A minibinder against LSm5, one mutation at a time

Our target was the U6 snRNA-associated Sm-like protein LSm5 from a flowering plant: MSHNPSQLLPAELIDRCIGSKIWVIMKGDKELVGTLKGFDVYVNMVLEDVTEYEITAEGRRITKLDQILLNGNNIAILVPGGSPDPE

Our starting design was a minibinder of 67 residues: MKVEDYLIFIYSKDKNAEKLLKKIIRELKKKEFKSEYDMIEEIKKIIEESDEKNGVIILVFLKKYLQ

The site centered on an exposed strand of the target, Ala76 to Pro80, which paired with the binder's second strand. On one side, the binder's second helix covered target Trp23, Ile25 and Ile77, near Glu31. On the other, its strands met target Pro10, Leu13, Ile14 and Val43. All structures were generated by a model, and all binding effects were predicted from them rather than measured. Each mutant was compared with the parent sequence, meaning the best design up to that point.

1. We began with methionine in place of Ile58, a second-strand residue that touched target Ile77 and made backbone hydrogen bonds with Ala76 and Leu78. Our calculations indicated that the mutation strongly disfavored complex formation. No reliable bound arrangement emerged, so there were no new contacts to inspect. Methionine lacks isoleucine's branch next to the backbone, and may have supported the strand less well.

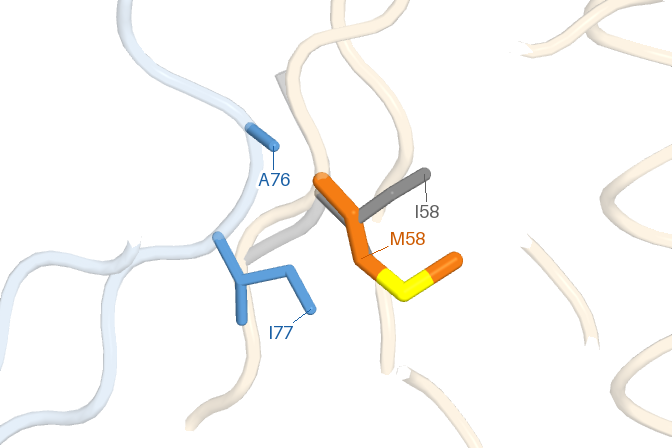
Methionine in place of binder Ile58 near target Ala76 and Ile77, with the old side chain gray, the new one orange and target residues blue. Throughout, dashed lines are the polar contacts of just the one model drawn; some don't hold up in repeat predictions, and the text doesn't count them.

2. Next we looked at arginine in place of Ile57, which lay against target Val43, Ile75 and Leu78. The predicted call was much reduced binding. The model could not place this binder with confidence, perhaps because a charged group was costly to bury among those nonpolar side chains.

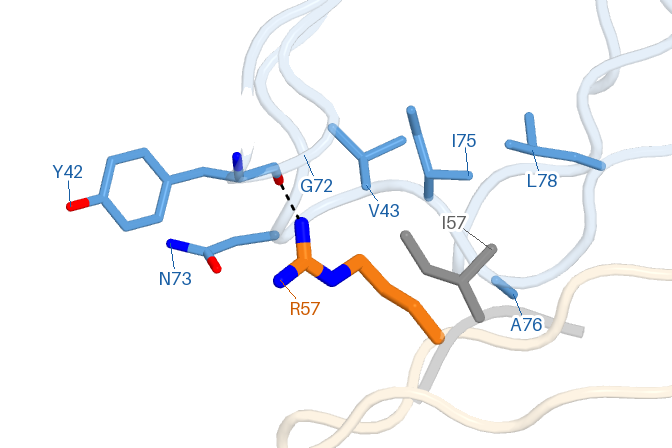
Arginine in place of binder Ile57, near target Val43, Ile75 and Leu78.

3. We then examined valine in place of Ile58, the strand-pairing residue beside target Ile77. The computed result was approximate parity with the parent sequence, which we kept. Valine preserved the backbone bonds to target Ala76 and Leu78 but no longer reached Ile77, and binder Tyr11 lost touch with target Pro10. A branched, strand-favoring shape seemed to matter more here than the side-chain contact.

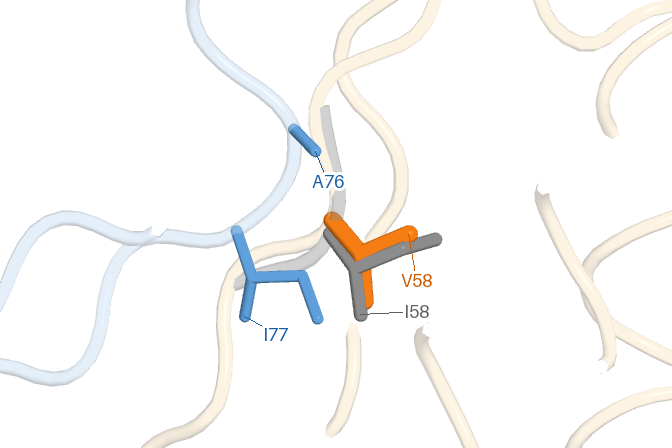
Valine in place of binder Ile58, near target Ala76 and Ile77.

4. In the second helix came arginine in place of Tyr37, whose ring rested on target Trp23 and Pro84. The predicted affinity came out ahead, and this mutant became the parent sequence. Arginine kept both contacts and formed a salt bridge with target Glu31, while binder Lys44 traded its own bridge to Glu31 for a hydrogen bond to the backbone of target Gly28. A long stem for packing and a charged tip for pairing probably outweighed the nearby positive charge of target Arg60.

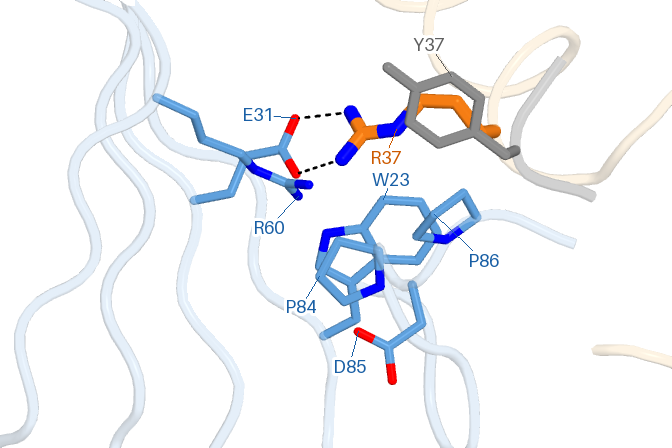
Arginine in place of binder Tyr37, near target Trp23, Glu31, Arg60 and Pro84.

5. The next mutant had glycine in place of Leu59, a second-strand residue contacting target Pro10, Ile14 and Leu78. Following this mutation, modelled binding was essentially unaltered, and leucine stayed. Glycine only grazed Leu78, but binder Leu7 now met target Leu13, and binder Phe9 met target Ile14. Those neighbors may have made up for the missing side chain.

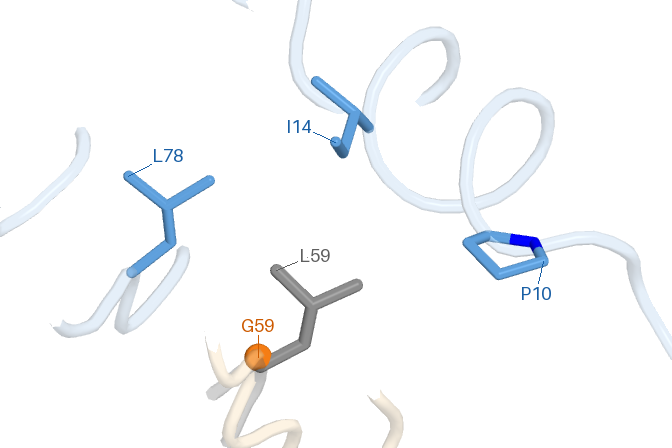
Glycine in place of binder Leu59, near target Pro10, Ile14 and Leu78.

6. On the first strand we had tryptophan in place of Phe9, which touched target Leu13 in the parent sequence. Our calculations indicated that the mutation was roughly neutral toward complex formation, and it was not kept. The larger ring spread over target Leu8, Leu9, Pro10 and Leu13. The contacts did not explain why this wider coverage brought no gain.

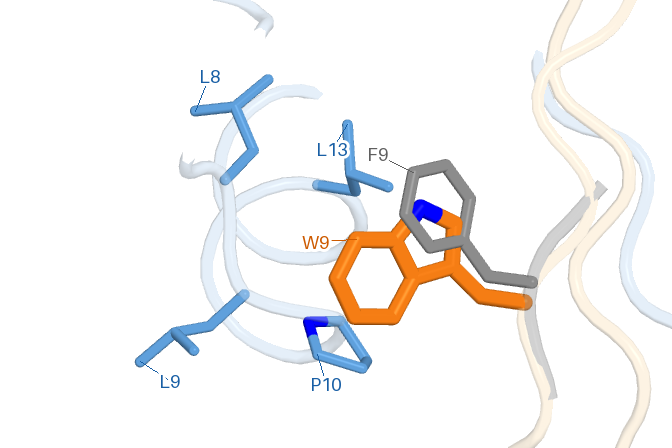
Tryptophan in place of binder Phe9, near target Leu8, Leu9, Pro10 and Leu13.

7. Back in the second helix, we looked at methionine in place of Ile43, which leaned on target Ile77. The predicted call was no real change in binding, so the parent sequence stood. Methionine reached Ile77 too, suggesting that either hydrophobic side chain could supply this contact.

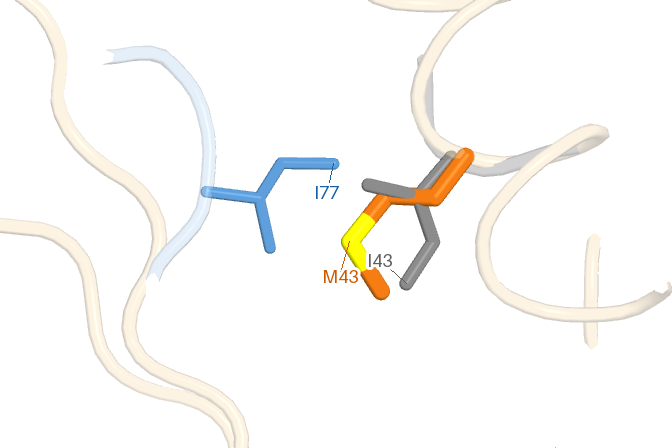
Methionine in place of binder Ile43, near target Ile77.

8. We examined valine in place of Lys13, a loop residue that only brushed target Tyr42. The result for predicted binding was about level with the parent sequence, and lysine remained. Valine made no lasting contact with the target, so there was probably little to gain or lose at this peripheral position.

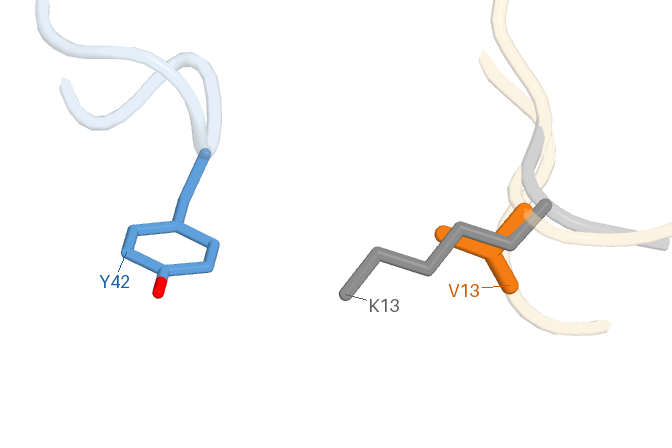
Valine in place of binder Lys13, near target Tyr42.

9. Then came alanine in place of Lys44, a second-helix residue that lay on target Ile25 and hydrogen-bonded to the backbone of Gly28. The computed affinity came out about even, and the parent sequence was retained. Alanine gave up both contacts and scarcely reached target Ile77, but binder Glu41 no longer sat close to the like charge of target Glu31. Either that relief offset the losses, or the lysine contacts had contributed little.

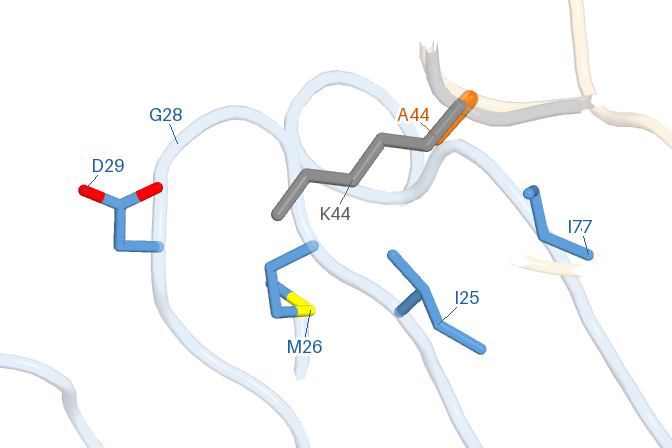
Alanine in place of binder Lys44, near target Ile25, Gly28 and Ile77.

10. The following mutant put glycine in place of Lys44, the same partner of target Ile25 and Gly28. After this mutation, predicted binding was reduced. The contacts changed just as they had with alanine, so they could not explain the difference. A likely cause lay within the binder, since alanine supports a helix whereas flexible glycine tends to loosen one.

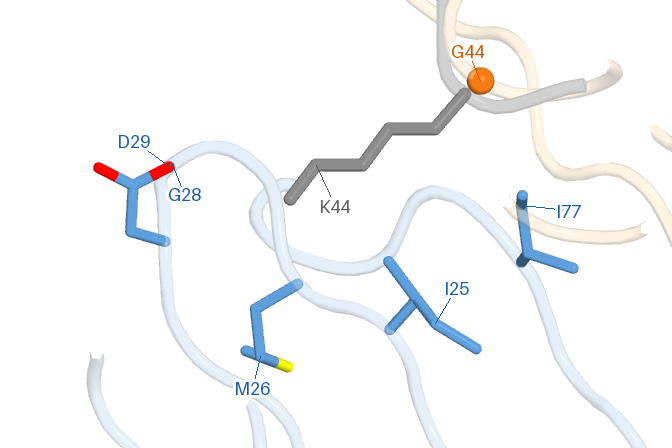
Glycine in place of binder Lys44, near target Ile25, Gly28 and Ile77.

11. We returned to the second strand with tryptophan in place of Ile58, which in this parent sequence held target Ala76 and Leu78 through backbone bonds. Our calculations indicated that the mutation disfavored complex formation. Yet the bonds survived, the ring touched target Ile77, and binder Tyr11 gained target Ile14. A preference for branching next to the backbone would fit all the residues tried here. Size alone would not, because the smaller methionine had fared worse than tryptophan, albeit in an earlier parent sequence.

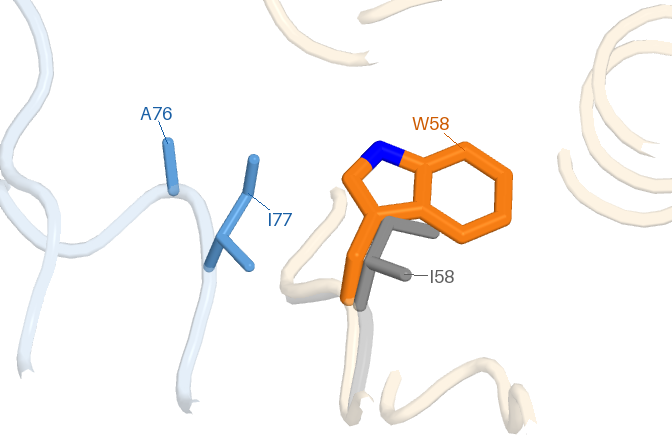
Tryptophan in place of binder Ile58, near target Ala76 and Ile77.

12. Farther along that strand, we looked at valine in place of Phe61, whose ring contacted target Leu13, Cys17 and Pro80. The predicted call was enhanced binding, and Val61 joined Arg37 in the parent sequence. Valine itself touched only Pro80, but binder Tyr11 gained target Ala11 and Ile14, and binder Leu59 gained target Leu13. Removing the bulky ring may have let these neighbors settle against the target's helix.

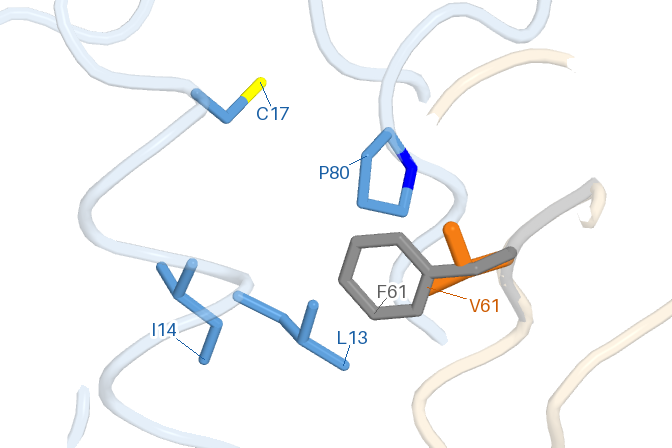
Valine in place of binder Phe61, near target Leu13, Ile14, Cys17 and Pro80.

13. Next door we examined asparagine in place of Val60, whose backbone paired with target Leu78. The result was a predicted loss of binding relative to the parent sequence. That backbone bond disappeared, asparagine lay against target Pro80, and the binder shifted. It picked up contacts with target Val41 and Tyr42, while binder Glu36 left target Trp23 and binder Arg37 left target Pro84. Asparagine is a poor strand former, which probably unsettled the pairing.

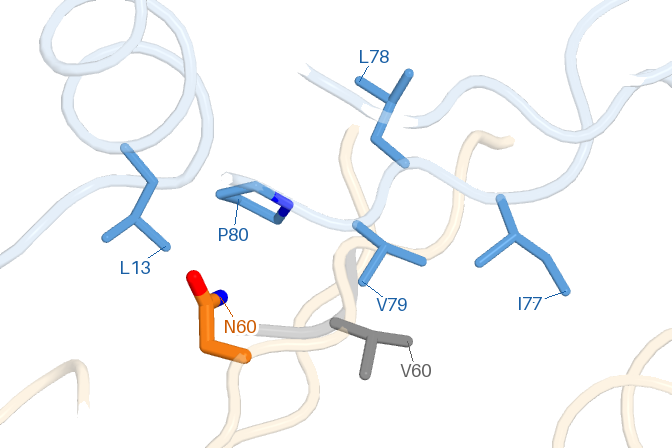
Asparagine in place of binder Val60, near target Leu78, Val79 and Pro80.

14. Another mutant carried lysine in place of Ile57, the residue nestled among target Val43, Ile75 and Leu78. Its modelled affinity, set against the parent sequence, came out behind. Lysine left that patch and hydrogen-bonded to the backbone of target Tyr42. The whole binder moved, gaining a salt bridge from its Asp51 to target Lys27 but losing the contacts of its Glu36 and Arg37 with target Trp23. The new polar contacts apparently could not repay the lost hydrophobic packing.

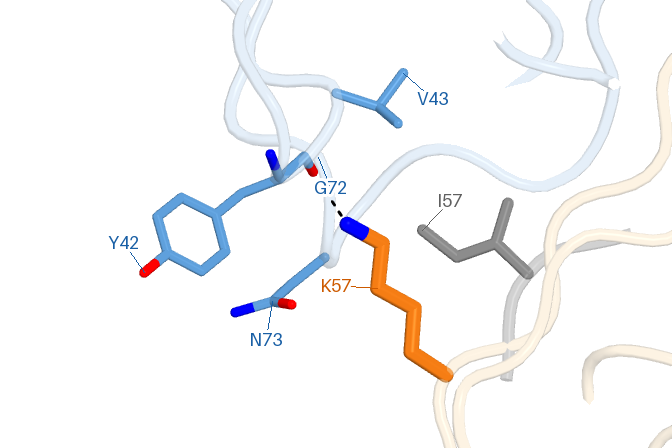
Lysine in place of binder Ile57, near target Tyr42, Val43, Gly72 and Asn73, with the old binder laid onto the new pose.

15. We moved to arginine in place of Leu62, a second-strand residue with no persistent target contact. Following this mutation, predicted binding was greatly enhanced, and Arg62 was carried forward. It hydrogen-bonded to the backbone of target Pro80 and Gly82. Binder Arg37 also gained a salt bridge with target Asp85, and binder Lys44 a bond to the backbone of target Met26. Some helix packing was rearranged or lost, with binder Glu36 moving from target Trp23 to Pro84. Arginine can donate hydrogen bonds where leucine's side chain cannot, and it plausibly secured the loop beyond the target's strand.

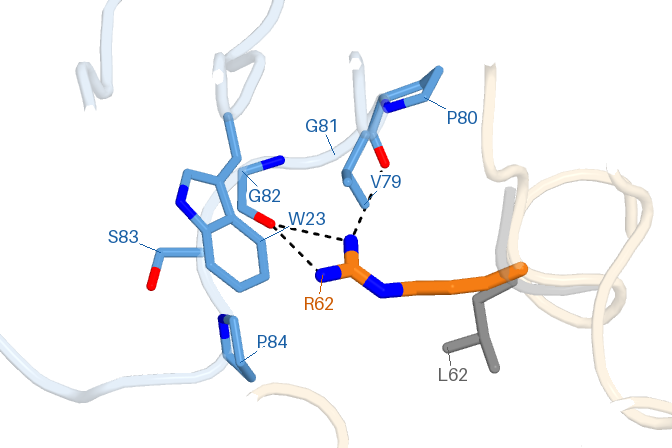
Arginine in place of binder Leu62, near target Pro80, Gly81, Gly82 and Pro84.

16. In this new background we revisited arginine in place of Ile57, which still touched target Val43, Ile75 and Leu78. Our calculations indicated that complex formation was strongly disfavored. Arginine kept Val43 and Ile75 and bonded to the backbone of target Gly72, but lost Leu78. Despite some added contacts elsewhere, the bridge from binder Arg37 to target Asp85 also disappeared. As before, a positive charge seemed ill suited to this hydrophobic patch.

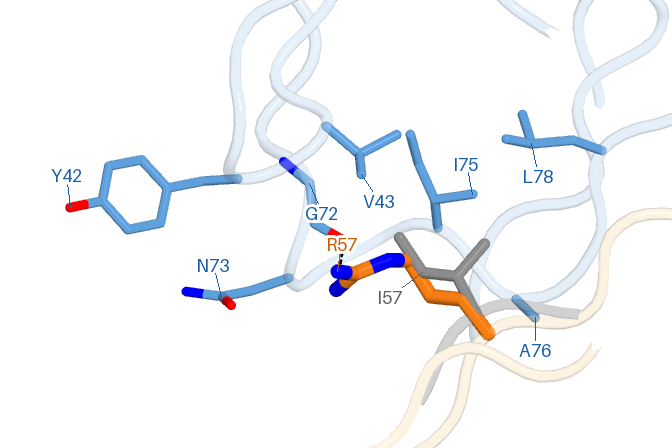
Arginine in place of binder Ile57, near target Val43, Gly72, Ile75 and Leu78.

The best design overall was mutant 15, with arginine in place of Tyr37, valine in place of Phe61 and arginine in place of Leu62. Its interface was modelled with confidence, and it was predicted to bind far better than the starting design.

Its sequence was: MKVEDYLIFIYSKDKNAEKLLKKIIRELKKKEFKSERDMIEEIKKIIEESDEKNGVIILVVRKKYLQ

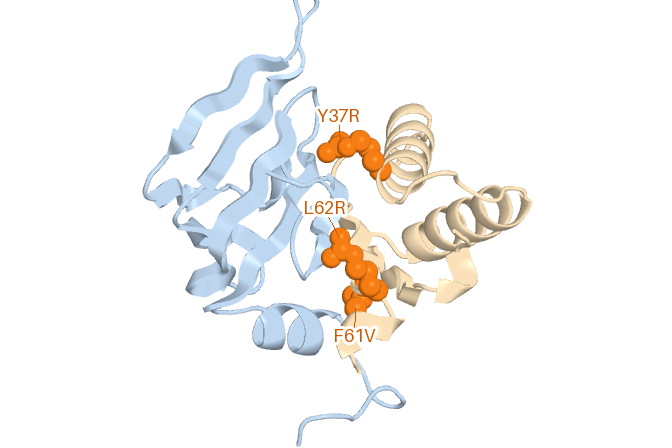
The whole final complex, with the target pale blue, the binder pale orange and the side chains that differ from the start as orange spheres.

So what did this target want from a binder? The predictions favored a strand paired with target Ala76 and Leu78 through binder positions 58 and 60, with isoleucine or valine at 58 and valine at 60. They favored hydrophobic isoleucine at 57, against target Val43, Ile75 and Leu78, and compact valine over phenylalanine at 61. Around that core they favored arginine at 37, lying on target Trp23 and pairing with Glu31 and Asp85, and arginine at 62, reaching the target backbone at Pro80 and Gly82.

Binder positions 9, 13, 43 and 59 each tolerated the substitution tried, and 44 tolerated alanine. The predictions argued against a positive charge at 57, methionine or tryptophan at 58, asparagine at 60 and glycine in the helix at 44.